The target is an AraC-type arabinose-binding/dimerisation domain-containing protein: MWQGGASMTEAETPPGAAGAPVPRVLGNTESIVAGDSTAAGALWRLSEPGRQLDANLIRVPPGARIDTHTEPDLDVLLLVVAGDGTLATEADPQPLAPGSLVWLPHGSARGLIAGDGGLSYVTVHRRRPGMRIGSRPSTGT

The starting antibody Fv, numbered sequentially along each chain, is: VH: QVQLVQSGAEVKKPGASVKVSCKAFGYNFLRFLLHWVRQAPGQGLEWVGWINPGSGDTRYAQKFQGRVTMTRDTSISTAYMELSRLRSDDTAVYYCARPAAPGYGGNRAYWGQGTMVTVSS VL: DIQMTQSPSSVSASVGDRVTIACQASQSVTFLLNWYQQRPGKAPQLLIYKATNLASGVPSRFSGSGSGTDFTLTINSLQPEDFATYYCQQKFSLPYTFGGGTKLEIK

Co-folded model of the target and the binder:
């Protein structure tokens, strides 16, 4: 299962440097999802230098799935933006539709099953800073 | 409007093969699975398999595995189902269907008109 | 394979009646159950998906209920155009098996 590739971009500018950070619109999920209908996997990734979060827009094609797996270190928030599917868990499966907000706590077992028209969603999780800023991850996991 | 148009009726002898076509109109052929379902005369519905027209991936009911091949030609938005080593109990109407796709194109399914395949000894 | 058993196999009813059709799976299919209507000489049409959701264009007199192994299609206030055979189908595991059908005839 692909949760997204972190950029190798180092933190560039400490707070207080010239050129204050400026919010900007990064895109539109409806437009991105409406693009190449054969595309699969990450359609868009957050790639901003110095970011504290990673985010991915993922498409699972019709008839495909992401096998059940566990993410031991990261809590993941998942927002369904198009299509339909099923969240597979150790408990009862749960239906997914556009607008579904899904909490995927670290250590949980989960999978995703795309419906007959596919499933597209955004994931958001913290960036793994322990490998980049000279220190161990704060959780030690 | 969405429409699935199938090839015409076929009469075959036991042991032959048949290839049924299903041409899609009015929607993005590559975005949705296409299912094949058959119905013997006076009988119920039986799922044969599906094809993902975008990837070419297929899944078949086990009873047809080894005898059925589903393909597509993306340039003309057409799916095909070929069934080999025909026997009399393959006599049926064969349907293609685009299932409902909530969240993409509404909650409606579409079926072809059906293709009668008669296998007579 | 998951076997889907429908009952009754046929039913006669009058316009305006309430009709209930049952579908039972040999093992749990969770909520992954569709209902179809097939009028004589026509292709099937989707009525209900995921056990309870009306397909687009389906009149509100149709409803679906159930989960797991036991499912019900209900038609309130039967209309002349409801003469048809009704099928359930599980979409939980391959092959996506159908029930044997319930033929609804008007008196």
């Amino acid at each position: 299962m692909w949760q997204g590739g972190a950029s190798m971009t180092e933190a560039e500018t400490p707070p207080g440097a010239a050129g204050a950070p400026v919010p900007r619109v990064l895109g539109n999920t409806e437009s991105i999802v409406a693009g190449d209908s054969t595309a699969a996997g990450a359609l868009w990734r957050l790639s901003e230098p110095g970011r504290q979060l990673d985010a991915n827009l993922i498409r699972v094609p019709p008839g495909a799935r992401i096998d059940t797996h566990t993410e031991p270190d990261l809590d993941v928030l998942l927002l369904v933006v198009a299509g339909d599917g099923t969240l597979a868990t150790e408990a009862d499966p749960q239906p997914l539709a556009p607008g579904s907000l899904v909490w995927l706590p670290h250590g949980s077992a989960r999978g995703l099953i795309a419906g007959d028209g596919g499933l597209s969603y955004v994931t958001v999780h913290r960036r793994r800073p322990g490998m980049r800023i000279g220190s161990r991850p704060s959780t030690g996991t | 409007q969405v429409q699935l148009v199938q090839s015409g009726a076929e009469v075959k002898k036991p042991g032959a093969s048949v290839k049924v076509s299903c041409k899609a109109f009015g929607y993005n052929f590559l975005r949705f699975l296409l299912h094949w379902v058959r119905q013997a005369p006076g009988q119920g519905l039986e799922w044969v398999g599906w094809i993902n027209p975008g990837s070419g991936d297929t899944r078949y009911a086990q009873k047809f595995q080894g005898r059925v091949t589903m393909t597509r030609d993306t340039s003309i938005s057409t799916a095909y189902m070929e069934l080999s080593r025909l026997r009399s109990d393959d006599t049926a109407v064969y349907y293609c269907a685009r299932p409902a796709a909530p969240g993409y194109g509404g909650n409606r399914a579409y079926w072809g008109q059906g293709t009668m395949v008669t296998v007579s000894s | 394979d998951i076997q889907m058993t429908q009952s009754p196999s046929s039913v006669s009813a009058s316009v305006g009646d309430r009709v209930t059709i049952a579908c039972q799976a040999s093992q749990s299919v969770t909520f992954l159950l569709n209902w179809y209507q097939q009028r004589p000489g026509k292709a099937p049409q989707l009525l209900i998906y995921k056990a309870t959701n009306l397909a687009s264009g389906v009149p509100s007199r149709f409803s679906g209920s159930g989960s797991g192994t036991d499912f019900t299609l209900t038609i309130n206030s039967l209309q002349p155009e409801d003469f048809a055979t009704y099928y359930c189908q599980q979409k939980f595991s391959l092959p996506y098996t159908f029930g044997g059908g319930t033929k609804l005839e008007i008196k």

All structures and binding outcomes here are computed rather than measured.

Carrying VH P102G and VL T30W+L32E, the binder in the first trial is predicted to bind more strongly than the starting design. VL Leu32 has no steady partner, whereas glutamate there forms a hydrogen bond with target Thr86. VL Trp30 keeps the threonine's contact with target Pro93 and extends to Asp92. VH Gly102 only grazes target Asp84, against which the proline rested, and VH Tyr104 leaves target Gly118. The new polar contact and broader aromatic surface may both help, although this trial cannot separate the edits. All three enter the baseline.

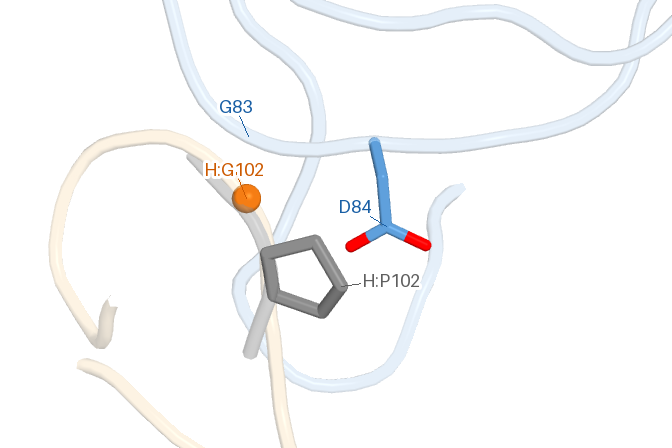
VH P102G beside target Gly83 and Asp84, with the old side chain in gray, the new residue in orange and target residues in blue. Each close-up shows one of several predicted models, with close polar atoms joined by dashes; the description keeps to bonds found in a majority of the models.

The VH P99Y variant is predicted to gain affinity for the target. Proline lies against target Asp116, while tyrosine makes only marginal contact with it, so the contacts do not explain the gain. VH Tyr99 is carried forward.

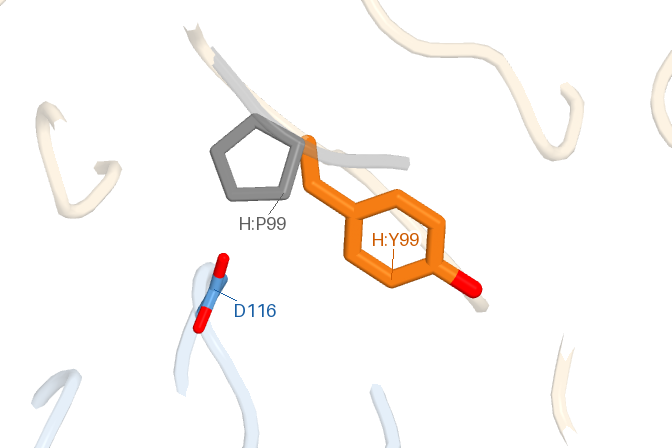
VH P99Y beside target Asp116.

VH L33I+G102K weakens predicted binding. VH Ile33 retains the leucine's packing against target Pro62 and Asp116 and its main-chain hydrogen bond with Asp116, but no longer reaches Gly63. VH Lys102 finds no lasting partner, although the glycine it replaces lies near the acidic target Asp84. Branching close to the backbone may fit poorly at VH 33, or lysine may be hard to accommodate in CDR-H3. Neither edit is kept.

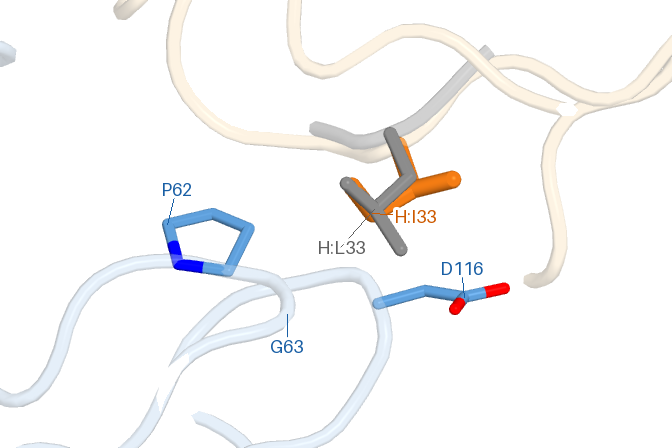
VH L33I with target Pro62, Gly63 and Asp116.

With VH F32Y, the binder is expected to bind about as well as the baseline. Either ring rests against target Gly117, and the added hydroxyl gains no contact. The baseline keeps phenylalanine.

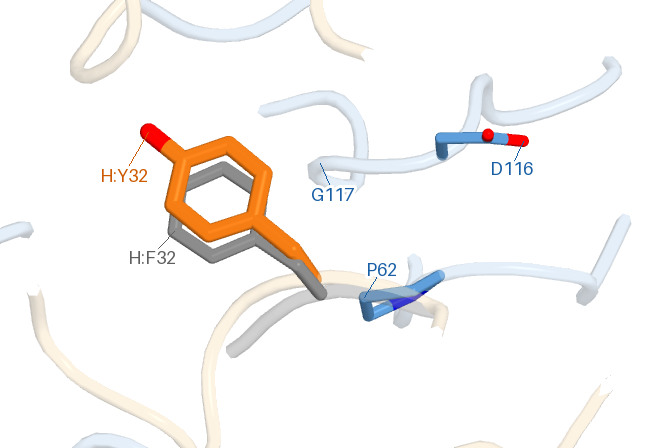
VH F32Y with target Pro62, Asp116 and Gly117.

The VH L33Q+W50H+G103L variant is expected to lose a great deal of affinity. In the baseline, VH Leu33 covers target Pro62, Gly63 and Asp116, VH Trp50 also meets Gly63, and VH Gly103 brushes target Pro98. The variant cannot be placed reliably on the target, so its contacts are unknown. Making two hydrophobic residues at the same patch more polar is a plausible cause, though the added bulk at VH 103 could also matter. The baseline stands.

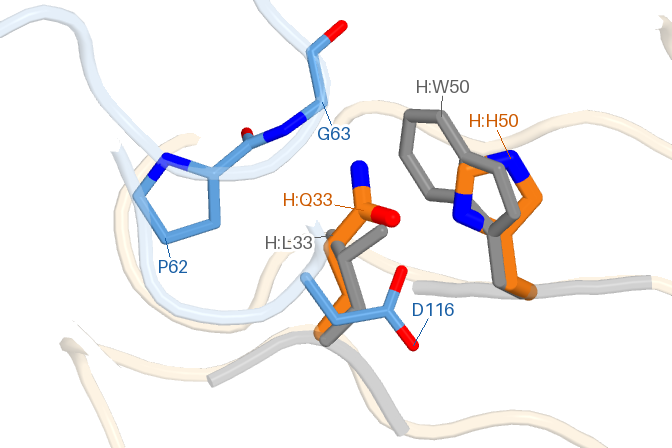
VH L33Q+W50H, with the variant laid onto the baseline pose, near target Pro62, Gly63 and Asp116.

VL F92L+S93N improves predicted binding. Neither original CDR-L3 residue engages the target steadily. After the edits, the backbone of VL Leu92 forms a hydrogen bond with target Arg65, which VL Asn93 also touches lightly. Meanwhile, VL Trp30 leaves target Asp92 and settles against Thr86, Ala88 and Ile113. Because the main gains involve the backbone and a neighbouring loop, the edits may act by adjusting how VL sits on the target. Both join the baseline.

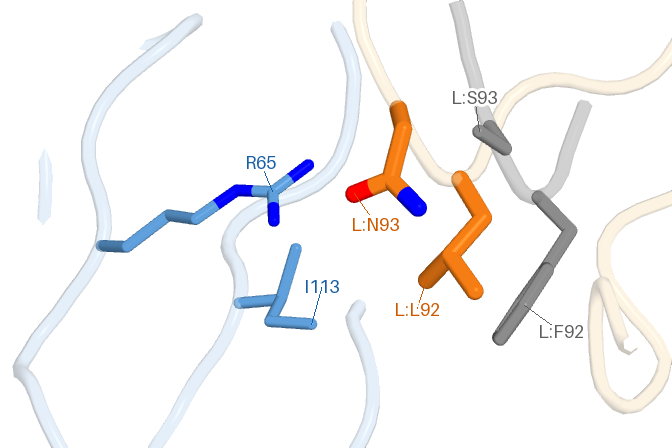
VL F92L+S93N with target Arg65 and Ile113.

Carrying VH L30K+A101G and VL W30F, the binder is predicted to be weaker than the baseline. VH Lys30 trades packing against target Ser37 for a salt bridge with Asp36, and VH Asn28 and Arg31 lose their hydrogen bonds to Ser37. VH 101 remains peripheral. VL Phe30 meets target Asp92 and Pro93 but gives up the tryptophan's contacts with Thr86, Ala88 and Ile113. The new salt bridge apparently cannot offset the losses at these two patches, and the edits are dropped.

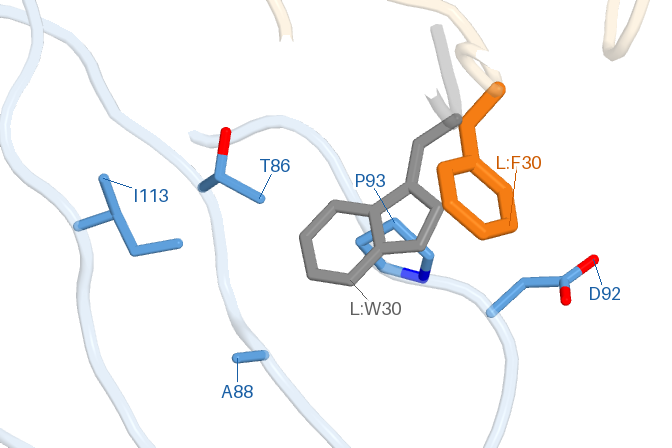
VL W30F with target Thr86, Ala88, Asp92, Pro93 and Ile113.

The VL E32Q variant is predicted to suffer a large loss of affinity. Glutamine preserves the hydrogen bond to target Thr86, but VL Lys50 loses its own bond to that residue. Since the edit removes a negative charge with little change in shape, the carboxylate appears to do more than accept a hydrogen bond, perhaps helping to orient the lysine. Glutamate stays.

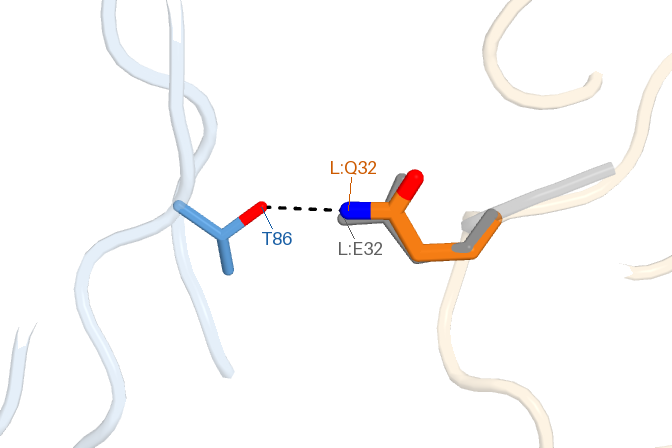
VL E32Q beside target Thr86.

VH L33N greatly weakens modelled binding. Asparagine retains the contacts with target Pro62 and Asp116 and adds a hydrogen bond to the Pro62 backbone, but VH Asn52 loses its bond to that same backbone. Target Gly63 loses contact with both VH 33 and VH Trp50, and VH Arg31 no longer lies against target Ser37. A proline and a glycine offer no polar side chains, which may be why leucine suits this loop better. The edit is discarded.

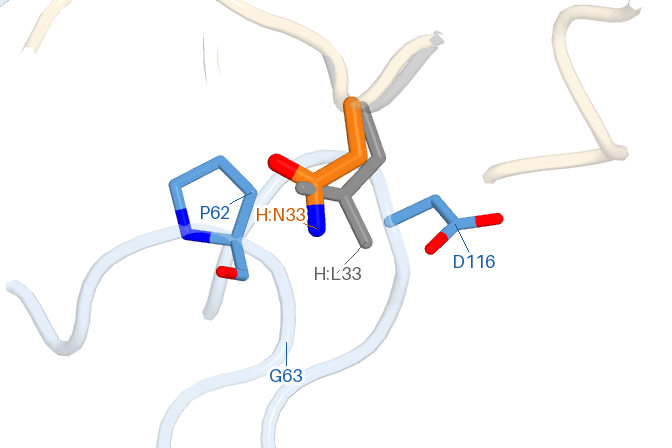
VH L33N with target Pro62, Gly63 and Asp116.

With VH Y99P and VL W30T+E32L, each a return to the starting residue, the binder is expected to be far weaker than the baseline. VH Pro99 regains its packing against target Asp116, but VL Thr30 reaches only target Pro93, and the VL Leu32 side chain cannot hydrogen-bond to target Thr86. The bonds from VL Lys50 to Thr86 and from VL Leu92 to target Arg65 also disappear. The result agrees with the single edits at VH 99 and VL 32, though each reversion's share is unknown. The baseline is unchanged.

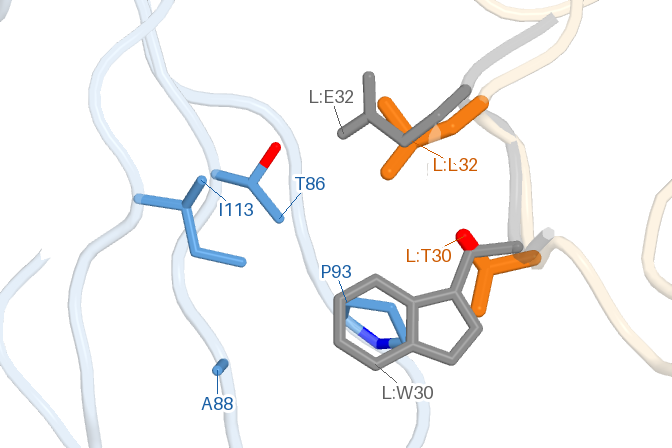
VL W30T+E32L with target Thr86, Ala88, Pro93 and Ile113.

The VH G106N variant is expected to keep the affinity of the baseline. Neither residue makes sustained contact from this part of CDR-H3, so the amide seems to have nothing on the target to engage. Glycine is retained.

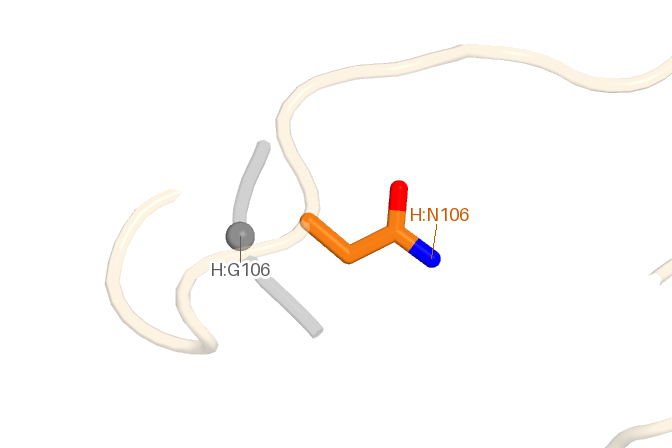
VH G106N, with no target residue close enough to be drawn.

VH G103P has essentially no effect on predicted binding. Glycine skims target Gly83 and Pro98, and proline skims only the latter. This peripheral position appears to tolerate a more rigid backbone without benefiting from it, and the edit is not adopted.

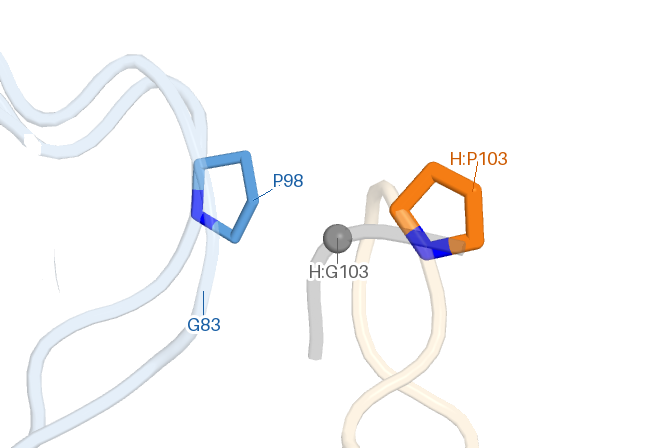
VH G103P with target Gly83 and Pro98.

Carrying VL W30V, the binder is predicted to be weaker than the baseline. Valine holds target Pro93 but loses Thr86, Ala88 and Ile113. The hydrogen bonds from VL Lys50 to Thr86 and from VL Leu92 to target Arg65 are lost too. This single edit suggests that hydrophobicity alone is insufficient, and that the broad indole both spans the patch and steadies nearby contacts. Tryptophan stays.

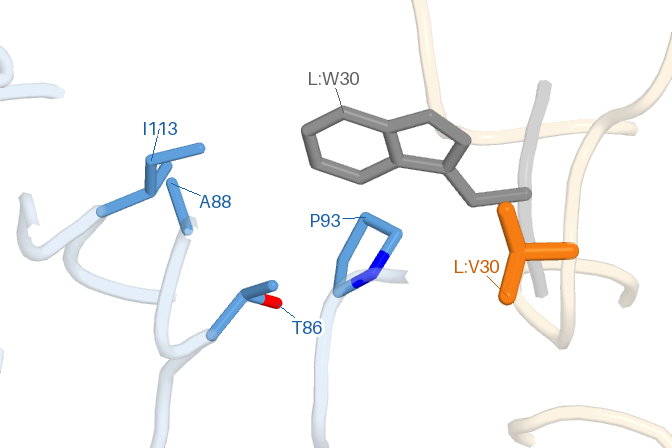
VL W30V with target Thr86, Ala88, Pro93 and Ile113.

The variant with VH G102P and VL W30T is predicted to lose affinity. In the present baseline, the VH Gly102 backbone hydrogen-bonds to target Asp84; proline, which lacks an amide hydrogen, only rests against it. VL Thr30 again meets target Pro93 alone. Elsewhere, VH Arg31 loses target Ala34, VH Leu30 shifts from target Ser37 to Thr38, and VH Tyr104 regains target Gly118. Given the valine result, removing the indole could account for the decline, leaving the proline's effect uncertain. Neither edit is kept.

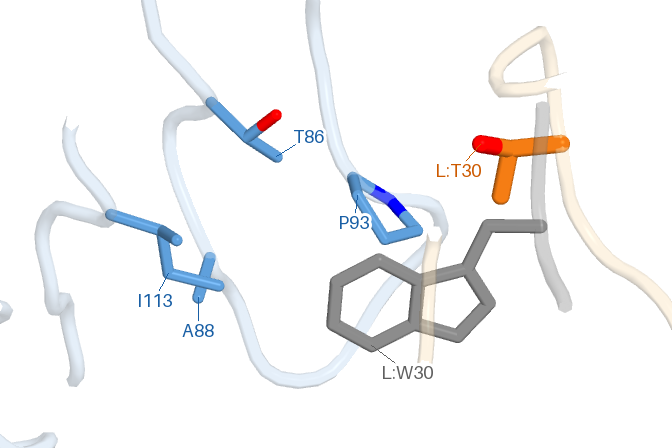
VL W30T with target Thr86, Ala88, Pro93 and Ile113.

VL F31H+Y96A weakens computed binding. VL Phe31 lies across target Thr86, Pro93, Gln94 and Pro95, whereas the smaller, more polar histidine makes no stable contact. VL Ala96 loses the tyrosine's glancing contact with target Arg65. VL Lys50 also loses its bond to the target Gly85 backbone, and CDR-H1 loses some of its contact with target Ser37. Removing the phenyl ring from a proline-rich surface is a likely contributor, but it is not tested alone. The baseline stands.

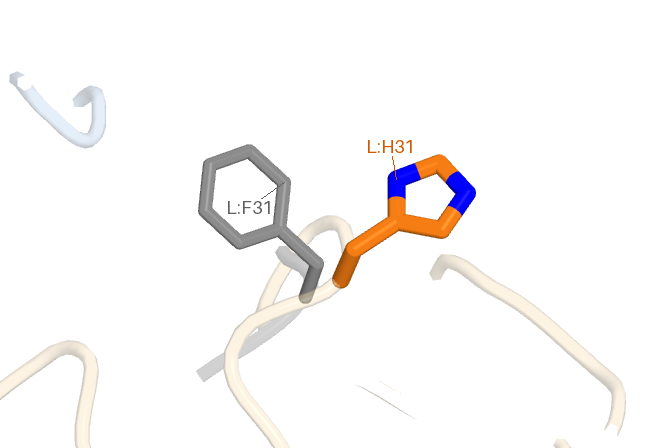
VL F31H, with the baseline binder laid onto the new pose and no target residue close enough to be drawn.

With VH N52Y, the binder is predicted to be about as strong as the baseline. Asparagine hydrogen-bonds to the backbone of target Pro62, while tyrosine lies against that proline and bonds to target Arg59 and the Ser37 backbone. However, VH Asn28 and Arg31 lose their hydrogen bonds to Ser37, and VH Leu30 loses its packing there. The gains and losses seem to cancel, and asparagine is retained.

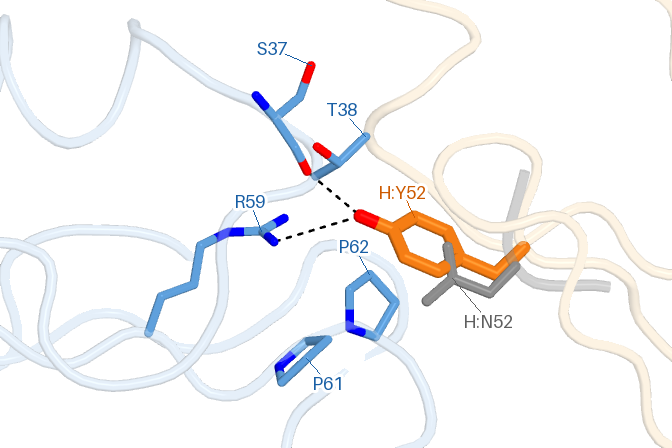
VH N52Y with target Ser37, Thr38, Arg59, Pro61 and Pro62.

The best design is the baseline set in the sixth trial, carrying VH P99Y+P102G and VL T30W+L32E+F92L+S93N. Its interface is modelled with confidence, and it is predicted to bind far better than the starting design.

Its sequence is: VH: QVQLVQSGAEVKKPGASVKVSCKAFGYNFLRFLLHWVRQAPGQGLEWVGWINPGSGDTRYAQKFQGRVTMTRDTSISTAYMELSRLRSDDTAVYYCARYAAGGYGGNRAYWGQGTMVTVSS VL: DIQMTQSPSSVSASVGDRVTIACQASQSVWFELNWYQQRPGKAPQLLIYKATNLASGVPSRFSGSGSGTDFTLTINSLQPEDFATYYCQQKLNLPYTFGGGTKLEIK

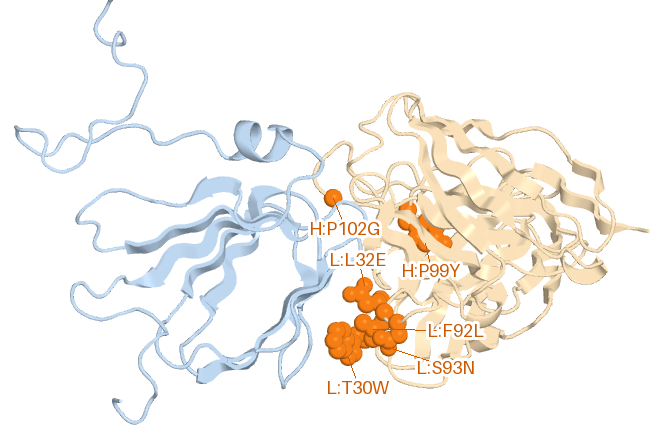
The whole final complex, with the target in pale blue, the binder in pale orange and the side chains that differ from the start as orange spheres.

Against this target, the predictions favor broad aromatic side chains over target Thr86, Ala88, Ile113 and the stretch from Pro93 to Pro95: tryptophan at VL 30 and, on less direct evidence, phenylalanine at VL 31. Beside them, they favor a charged glutamate at VL 32, which shares target Thr86 with VL Lys50 while that lysine pairs with target Asp84. Leucine is preferred at VH 33, where it covers target Pro62 and Gly63 and bonds through its backbone to Asp116. VL Leu92 and Asn93 are favored as a pair near target Arg65, and VH Tyr99 is favored for reasons the contacts do not reveal. VH His35 and VL Lys91 engage target Asp116, and VH Asn28 and Arg31 bond to target Ser37, although no trial edits these four residues.

The predictions argue against shrinking VL 30, neutralizing VL 32 or placing a polar amide at VH 33. The single edits tried at VH 32, 52, 103 and 106 are tolerated but bring no predicted gain. A new hydrogen bond or salt bridge appears to offer little here when it comes at the expense of contacts that neighbouring residues already make.